# Nanobody substitutions against a phage head closure protein

The target is a phage head closure protein from Bacillus infantis.

Target sequence: MNDILLFPSIVTVEDDLGQTEEIETYSNRVFCEKRPIAQTEFYQAGQAGIKPSRLLVVSVFDYSSQEKLMYNGKEYSVYRIYERPDDKVELYCEVRAGG

Starting nanobody (both chains are numbered sequentially): EVQLVESGGGLVQAGGSLGLSCSASGLDFSTTAMGWYRQAPGKQREFVARIFSSGRPGYADTVKGRFTISRDNAKNTVYLQMNSLKPEDTAVYYCSSDGGPPGGYWGQGTLVTVSS

Predicted complex (target, then binder):
């Protein structure tokens, strides 16, 4: 694996008044590999109204069932996964609409 | 052929509990990540919980601490224990293998209604 994606993390920040708040940032760096999406994925995901955009492979030990990620500066939703027998997980992603 | 059959849905009051189960056939259950998704009316299907072949669970943030997923490989069955239910948990709950098609499968769904 020679690429990186970012998973969300919750961080605690303190304001000037000493009060704390939790914010979500894309700060959890994880090694990944981009793979081609099979044509059958486009057919079957399209029947469910999903537009596949990226297939990203990570170690199963680095994946905590996060529902979204950032890759190359774009946000993606993970709409399905596949657990491989070699301790990898395939993350099937579609581009997140704004918000 | 692969079949995933959910059961256990019903009507429950807010704050209550409900257990779902899913019987799987036609797949290699012990090596397959299993899970639950849900779909509320007018919304997209969303991830709820997953259990990897190792037994390691994962949850959506909205259900952490309230829901528990488990599996029984001898019975080819995955379970979802839902506690502290809220009206926003109302949805059709779908059992899944590997997060659904094309690499996996969906069940027919079981309706859970949480009344206030």
């Amino acid at each position: 694996m020679n690429d990186i994606l970012l998973f969300p993390s919750i961080v605690t920040v303190e304001d000037d008044l000493g009060q704390t708040e939790e914010i979500e940032t894309y700060s959890n760096r994880v090694f990944c590999e981009k793979r081609p999406i099979a044509q059958t994925e486009f057919y079957q995901a399209g029947q469910a109204g999903i537009k596949p955009s990226r297939l990203l492979v990570v170690s199963v030990f680095d994946y905590s069932s996060q529902e979204k990620l950032m890759y190359n500066g774009k946000e993606y939703s993970v709409y399905r996964i596949y657990e491989r027998p070699d301790d990898k997980v395939e993350l099937y992603c579609e581009v997140r609409a704004g918000g | 052929e692969v079949q995933l059959v959910e059961s256990g849905g019903g009507l429950v009051q807010a704050g209550g509990s409900l257990g779902l189960s899913c019987s799987a056939s036609g797949l290699d259950f012990s090596t397959t990540a299993m899970g639950w998704y849900r779909q509320a009316p007018g919304k997209q299907r969303e991830f709820v919980a997953r259990i990897f072949s190792s037994g390691r669970p994962g949850y959506a943030d909205t259900v952490k601490g309230r829901f528990t997923i488990s599996r029984d490989n001898a019975k080819n069955t995955v379970y979802l224990q839902m506690n502290s239910l809220k009206p926003e948990d109302t949805a059709v709950y779908y059992c899944s293998s590997d997060g659904g098609p094309p690499g996996g499968y969906w069940g027919q769904g079981t309706l859970v209604t949480v009344s206030s």

All structures and binding effects here are computed, and only experiments could confirm them.

## p.Phe52Tyr and p.Pro102Asn

What happens when the nanobody takes p.Phe52Tyr in CDR2 and p.Pro102Asn in CDR3? Predicted affinity is lower, so the parent sequence stays.

Phe52 rests against target Val60, Tyr63 and Glu83. Tyrosine keeps Glu83 but trades the other partners for Ile81 and a hydrogen bond to Ser65, while binder Arg56 loses its hydrogen bonds to the backbone of target Val60 and Tyr63. Asn102 gives up proline's packing on target Gln44 and Arg80. New framework bonds to the target backbone apparently fail to compensate.

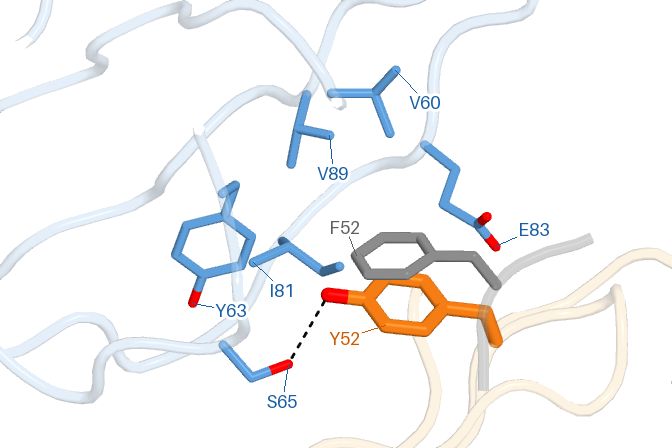
Close-up of p.Phe52Tyr near target Val60, Tyr63, Ser65, Ile81 and Glu83, with the old side chain gray, the new one orange and target residues blue. In every panel, a dashed line is a polar contact in that particular model; some don't hold up in repeat predictions, and the text doesn't count them.

## p.Thr31Ser and p.Arg56Lys

How does the nanobody respond to p.Thr31Ser in CDR1 and p.Arg56Lys in CDR2? The pair is predicted to be harmless but brings no gain, and is not kept.

Threonine and serine alike only graze target Glu83. Lys56 reproduces arginine's hydrogen bonds to the backbone of target Val60 and Tyr63, probably because it is also long and positively charged, which suits backbone carbonyl oxygens.

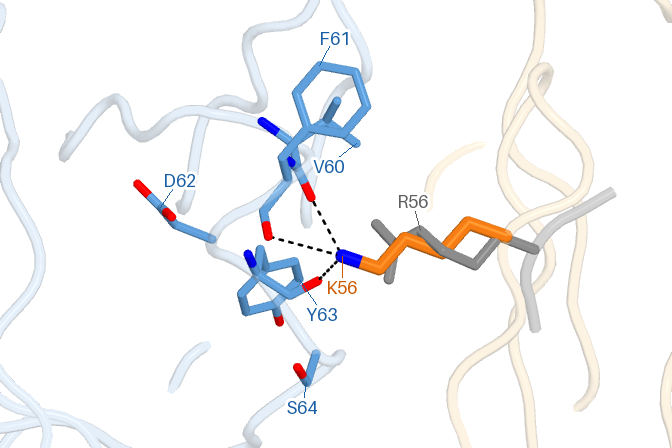
Position 56 in p.Arg56Lys, with target residues Val60 through Ser64.

## p.Arg56Glu and p.Asp98Ser

What follows from p.Arg56Glu in CDR2 with p.Asp98Ser in CDR3? This mutant is a far poorer predicted binder and is dropped.

In the parent sequence, Arg56 bonds to the target backbone and Asp98 lies against target Tyr82. The mutant cannot be placed reliably, so its contacts are unknown. Glutamate cannot donate arginine's hydrogen bonds, a plausible cause, although Ser98 may contribute.

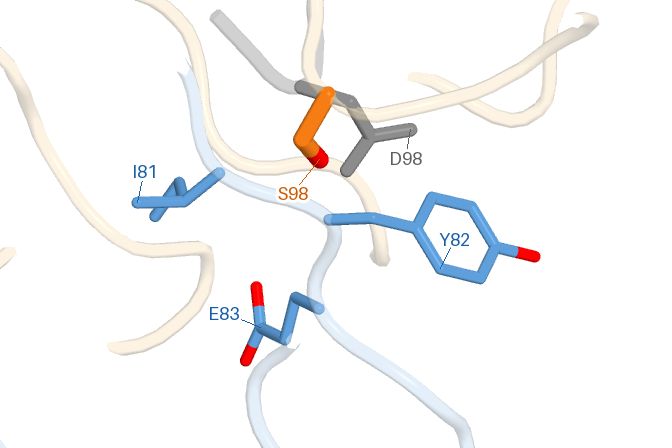
The p.Asp98Ser site beside target Ile81, Tyr82 and Glu83.

## p.Gly58Asp and p.Gly103Phe

What do p.Gly58Asp in CDR2 and p.Gly103Phe in CDR3 do together? The mutant is predicted to bind more tightly and becomes the parent sequence.

Both glycines hardly reach the target. Asp58 now fits against the target's Ser64–Ser65 loop, hydrogen bonding to the side chain and backbone of Ser65, natural partners for a carboxylate. Phe103 covers target Ala45 in a helix and Tyr79 and Arg80 in a strand. Binder Pro102 switches to target Ala48, and binder Ala33 gains a backbone bond to target Glu83. Either substitution could account for the gain.

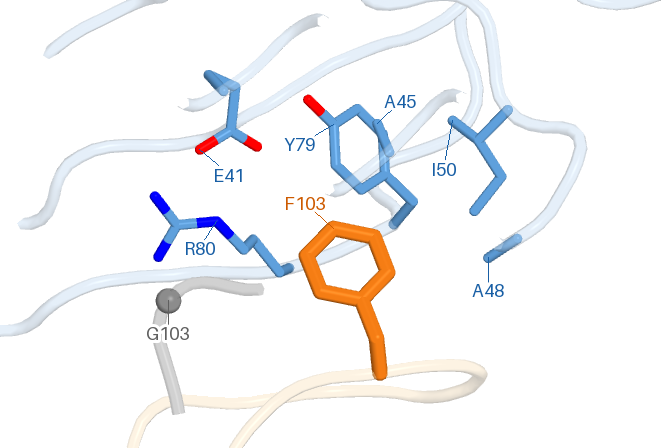
View of p.Gly103Phe among target Ala45, Ala48, Tyr79 and Arg80, with the old binder laid onto the new pose.

## p.Asp58Tyr and p.Pro101Ala

Where do p.Asp58Tyr in CDR2 and p.Pro101Ala in CDR3 lead? The mutant underperforms in silico, and neither substitution is retained.

Tyr58 still touches target Ser64 and Ser65 but lacks aspartate's hydrogen bonds. Pro101 only skims target Tyr79, whereas Ala101 bonds through its backbone to Tyr82. The nanobody shifts, and its Arg56 lets go of the target Tyr63 backbone. The lost polar contacts may outweigh the new one.

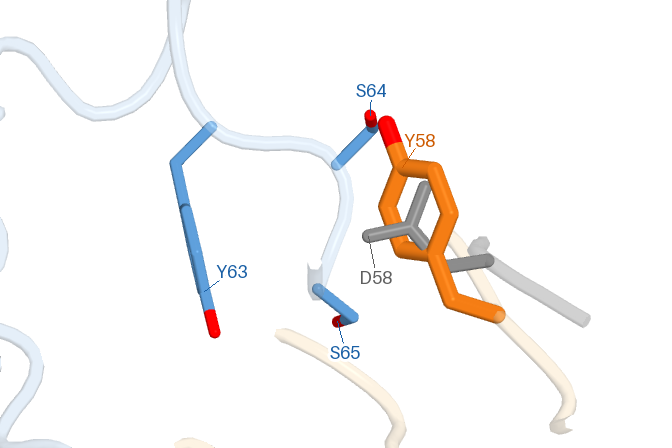
The p.Asp58Tyr site with target Tyr63, Ser64 and Ser65.

## p.Asp58His and p.Pro101Trp

How do p.Asp58His and p.Pro101Trp fare at the same positions? Predicted binding is weaker, leaving the parent sequence in place.

His58 preserves the bonds to target Ser65 and adds one to the Tyr63 backbone. Trp101 spreads across target Glu41, Gln44, Ala45 and Arg80, hydrogen bonding to Gln44. Yet binder Arg56 loses its hold on the backbone of both Val60 and Tyr63 in the target, which may cost more than the added contacts repay.

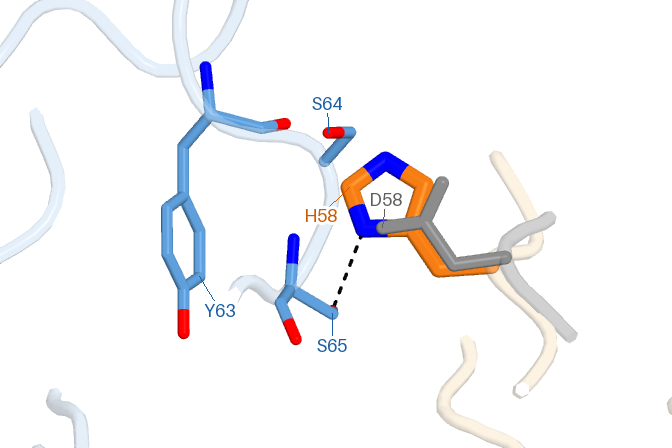
Close-up of p.Asp58His alongside target Tyr63, Ser64 and Ser65.

## p.Arg56Gln and p.Gly99Ala

What comes of p.Arg56Gln in CDR2 plus p.Gly99Ala in CDR3? Predicted affinity is much lower, and the mutant is set aside.

Shorter and uncharged, Gln56 merely brushes target Tyr63 and forms none of arginine's backbone bonds. Position 99 exchanges faint contact with target Arg80 and Ile81 for faint contact with Tyr82, and binder Pro102 leaves target Ala48. Losing arginine is the likelier cause, though alanine could also restrict the loop.

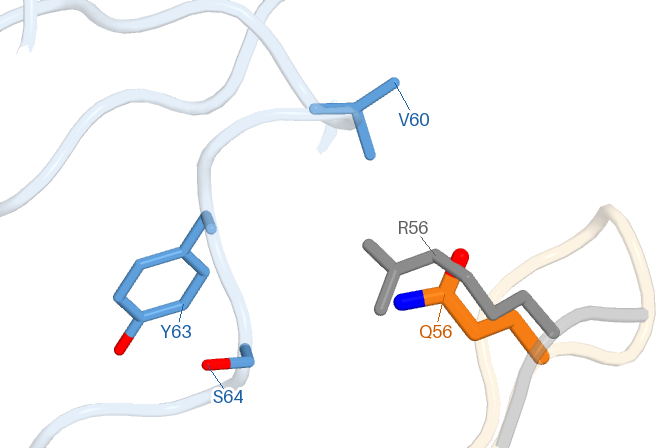
The p.Arg56Gln site facing target Val60, Tyr63 and Ser64.

## p.Ala33Leu and p.Arg56Lys

What is the effect of p.Ala33Leu in CDR1 alongside p.Arg56Lys? The combination is predicted to be very harmful and is discarded.

Ala33 nestles against target Glu83 and bonds to it through its backbone, while Leu33 contacts Ile81 instead. Lys56 keeps the bond to the target Tyr63 backbone but only leans on Val60. Since lysine was tolerated in an earlier background, leucine's bulk is the stronger suspect.

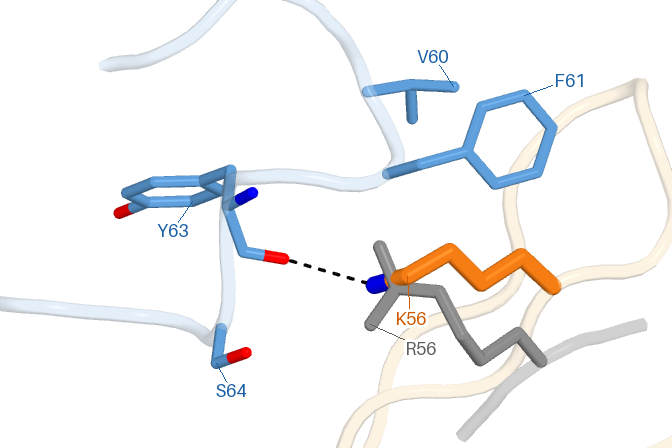
View of p.Arg56Lys with target Val60, Phe61, Tyr63 and Ser64.

## p.Asp58Ser and p.Phe103Ala

What changes with p.Asp58Ser in CDR2 and p.Phe103Ala in CDR3? Predicted affinity is about the same, and the parent sequence stands.

Ser58 gives up the bond to the target Ser65 backbone but still hydrogen bonds to that residue, so a small polar group seems sufficient. Ala103 loses all of phenylalanine's packing on target Ala45, Tyr79 and Arg80, suggesting that the ring contributes less than its contacts imply.

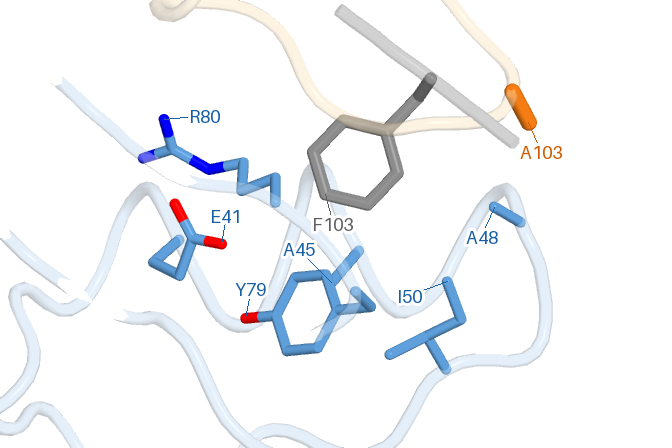
The p.Phe103Ala site near target Glu41, Ala45, Tyr79 and Arg80.

## p.Ser53Ile and p.Ser54Arg

How do the CDR2 neighbors p.Ser53Ile and p.Ser54Arg perform? The mutant outperforms the parent sequence in silico and replaces it.

Ile53 retains the backbone bond to target Glu83 and swaps serine's side-chain bond for packing. Ser54 has no lasting partner, but Arg54 reaches target Asp87 and forms a salt bridge. Binder Ala33 loses its bond to target Glu83. The new charge pair is a likely source of the gain, though it is not tested alone.

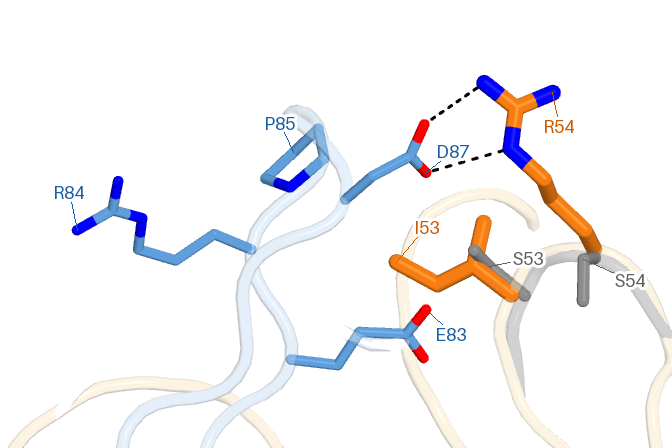
Close-up of p.Ser53Ile and p.Ser54Arg with target Glu83, Arg84, Pro85 and Asp87.

## p.Arg54Phe and p.Pro102Glu

What results from p.Arg54Phe in CDR2 and p.Pro102Glu in CDR3? The mutant is predicted to bind far more weakly and is not adopted.

No dependable complex emerges. Phenylalanine cannot replace the salt bridge to target Asp87. Pro102 has no persistent contact in this parent sequence, but glutamate could alter the loop's shape and charge, so the causes cannot be separated.

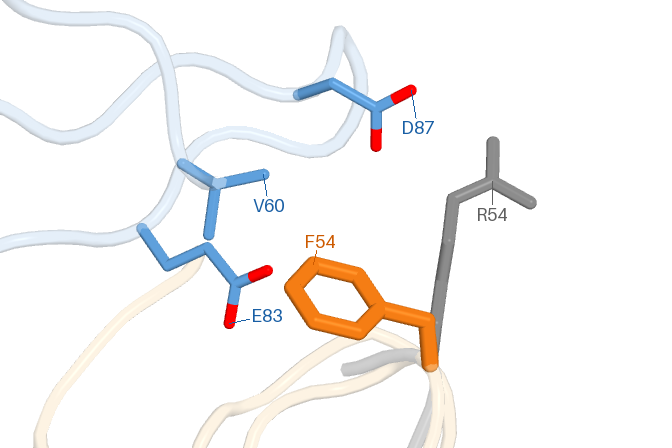
The p.Arg54Phe variant laid onto the earlier design's pose, with target Val60, Glu83 and Asp87.

## p.Ile53Ser and p.Phe103Gly

What happens when p.Ile53Ser and p.Phe103Gly restore the starting residues? Predicted binding is essentially unchanged, so the parent sequence is kept.

Ser53 regains its side-chain bond to target Glu83, and the backbone bond persists. Gly103 abandons the ring's contacts with target Gln44, Ala45, Tyr79 and Arg80. Unless the effects cancel, this points to binder Arg54 and Asp58 as the main sources of the earlier gains.

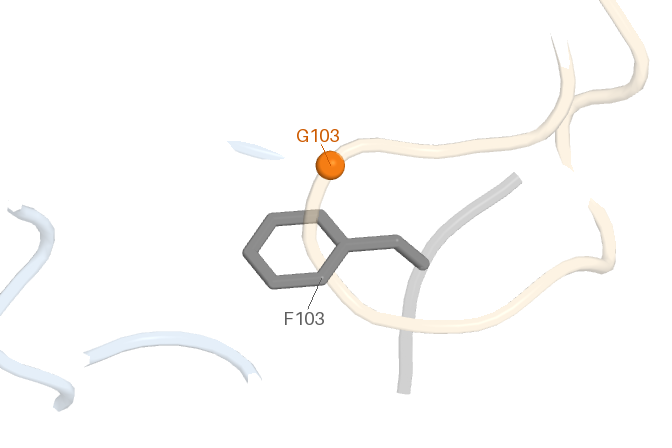
View of p.Phe103Gly with the old binder laid onto the new pose and no target residue near enough to draw.

## p.Arg56His and p.Asp98Glu

How does the nanobody take p.Arg56His in CDR2 with p.Asp98Glu in CDR3? It becomes a much poorer predicted binder, and both substitutions are dropped.

His56, short and mostly neutral, makes no sustained contact where arginine bonds to the backbone of target Val60 and Tyr63. Aspartate and glutamate at 98 both sit only loosely by target Ile81 and Tyr82, so position 56 offers the clearer explanation.

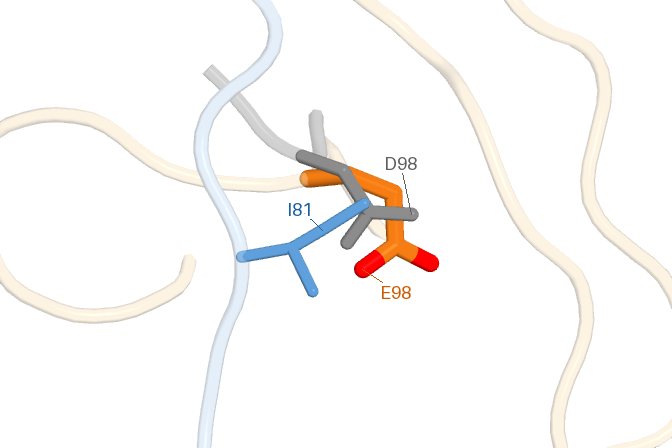
The p.Asp98Glu site next to target Ile81.

## p.Pro101Ser and p.Phe103Tyr

What do p.Pro101Ser and p.Phe103Tyr do in CDR3? Predicted affinity is higher, making this mutant the parent sequence.

Ser101 settles against target Arg80, where proline has no regular partner. Tyr103 keeps the packing on target Gln44, Ala45 and Arg80, adds Ala48, and hydrogen bonds to Glu41 and Arg80. Binder Pro102 takes over contact with target Tyr79. A hydroxyl-bearing ring plausibly suits this partly charged surface, though serine may share the credit.

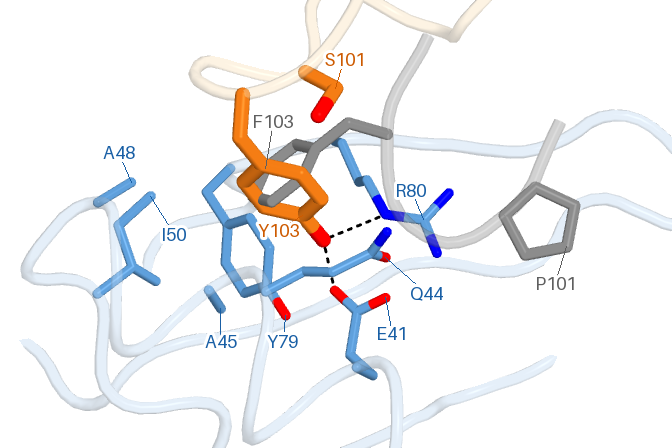
Close-up of p.Phe103Tyr and p.Pro101Ser among target Glu41, Gln44, Ala45, Tyr79 and Arg80, with the old binder laid onto the new pose.

## p.Asp98Tyr and p.Ser101Asn

How do p.Asp98Tyr and p.Ser101Asn affect CDR3? The mutant underperforms badly in silico and is not carried forward.

Tyr98 rests on target Tyr82, whereas aspartate only skirts Arg80 and Ile81. Asn101 loosens serine's contact with target Arg80, and a backbone-to-backbone hydrogen bond between binder Gly99 and target Ile81 disappears. The larger side chains may pull the loop away from the target strand.

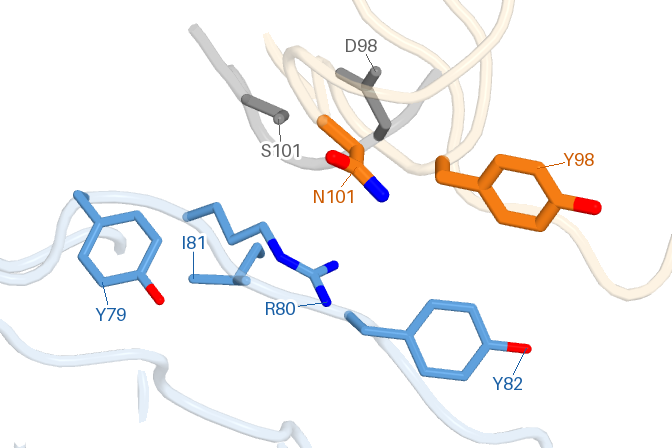
The p.Asp98Tyr and p.Ser101Asn sites along target Tyr79 through Tyr82.

## p.Phe52Leu and p.Ile53Trp

What follows from p.Phe52Leu and p.Ile53Trp in CDR2? Predicted affinity is far lower, and the parent sequence remains.

The mutant has no trustworthy binding geometry, so any explanation is tentative. Leucine may underfill phenylalanine's place among target Val60, Tyr63 and Glu83, while tryptophan may crowd Glu83 and disrupt the backbone bond from binder position 53.

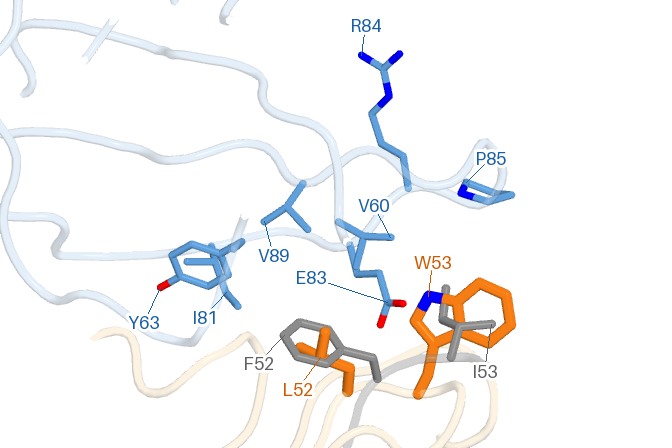
View of p.Phe52Leu and p.Ile53Trp with target Val60, Tyr63, Ile81, Glu83 and Val89.

## What the predictions favor

The best design carries p.Ser53Ile, p.Ser54Arg, p.Gly58Asp, p.Pro101Ser and p.Gly103Tyr. It is a far better predicted binder than the starting nanobody, with a confidently modelled interface.

Final sequence: EVQLVESGGGLVQAGGSLGLSCSASGLDFSTTAMGWYRQAPGKQREFVARIFIRGRPDYADTVKGRFTISRDNAKNTVYLQMNSLKPEDTAVYYCSSDGGSPYGYWGQGTLVTVSS

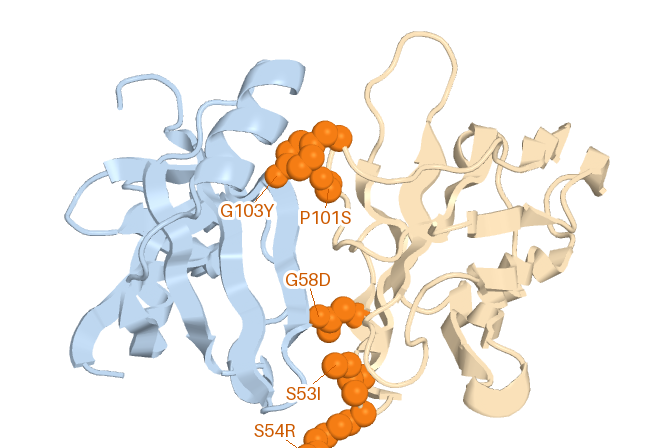
The whole final complex, with the target pale blue, the binder pale orange and side chains that differ from the start as orange spheres.

The predictions favor an interface anchored by CDR2. Position 56 needs a long, positive side chain, preferably arginine, for the backbone of target Val60 and Tyr63. Phe52 packs beside it, and Arg54 pairs with target Asp87. Position 58 suits aspartate or serine, bonding to target Ser65 alongside the unvaried binder Arg50. At 53, serine or isoleucine preserves the backbone bond to target Glu83.

In CDR3, the favored arrangement keeps Gly99 against the target Ile81 backbone, a small Ser101 on target Arg80, and Tyr103 bonding to target Glu41 and Arg80. Phenylalanine at 103 appears dispensable.

The predictions argue against shorter, neutral or acidic residues at 56, changes that dislodge Arg56, replacing Phe52 or Arg54, and bulk at 33, 53, 58 or 101. Asp98 and Pro102 are also safest left alone. Because substitutions always come in pairs here, each single-position preference remains an inference.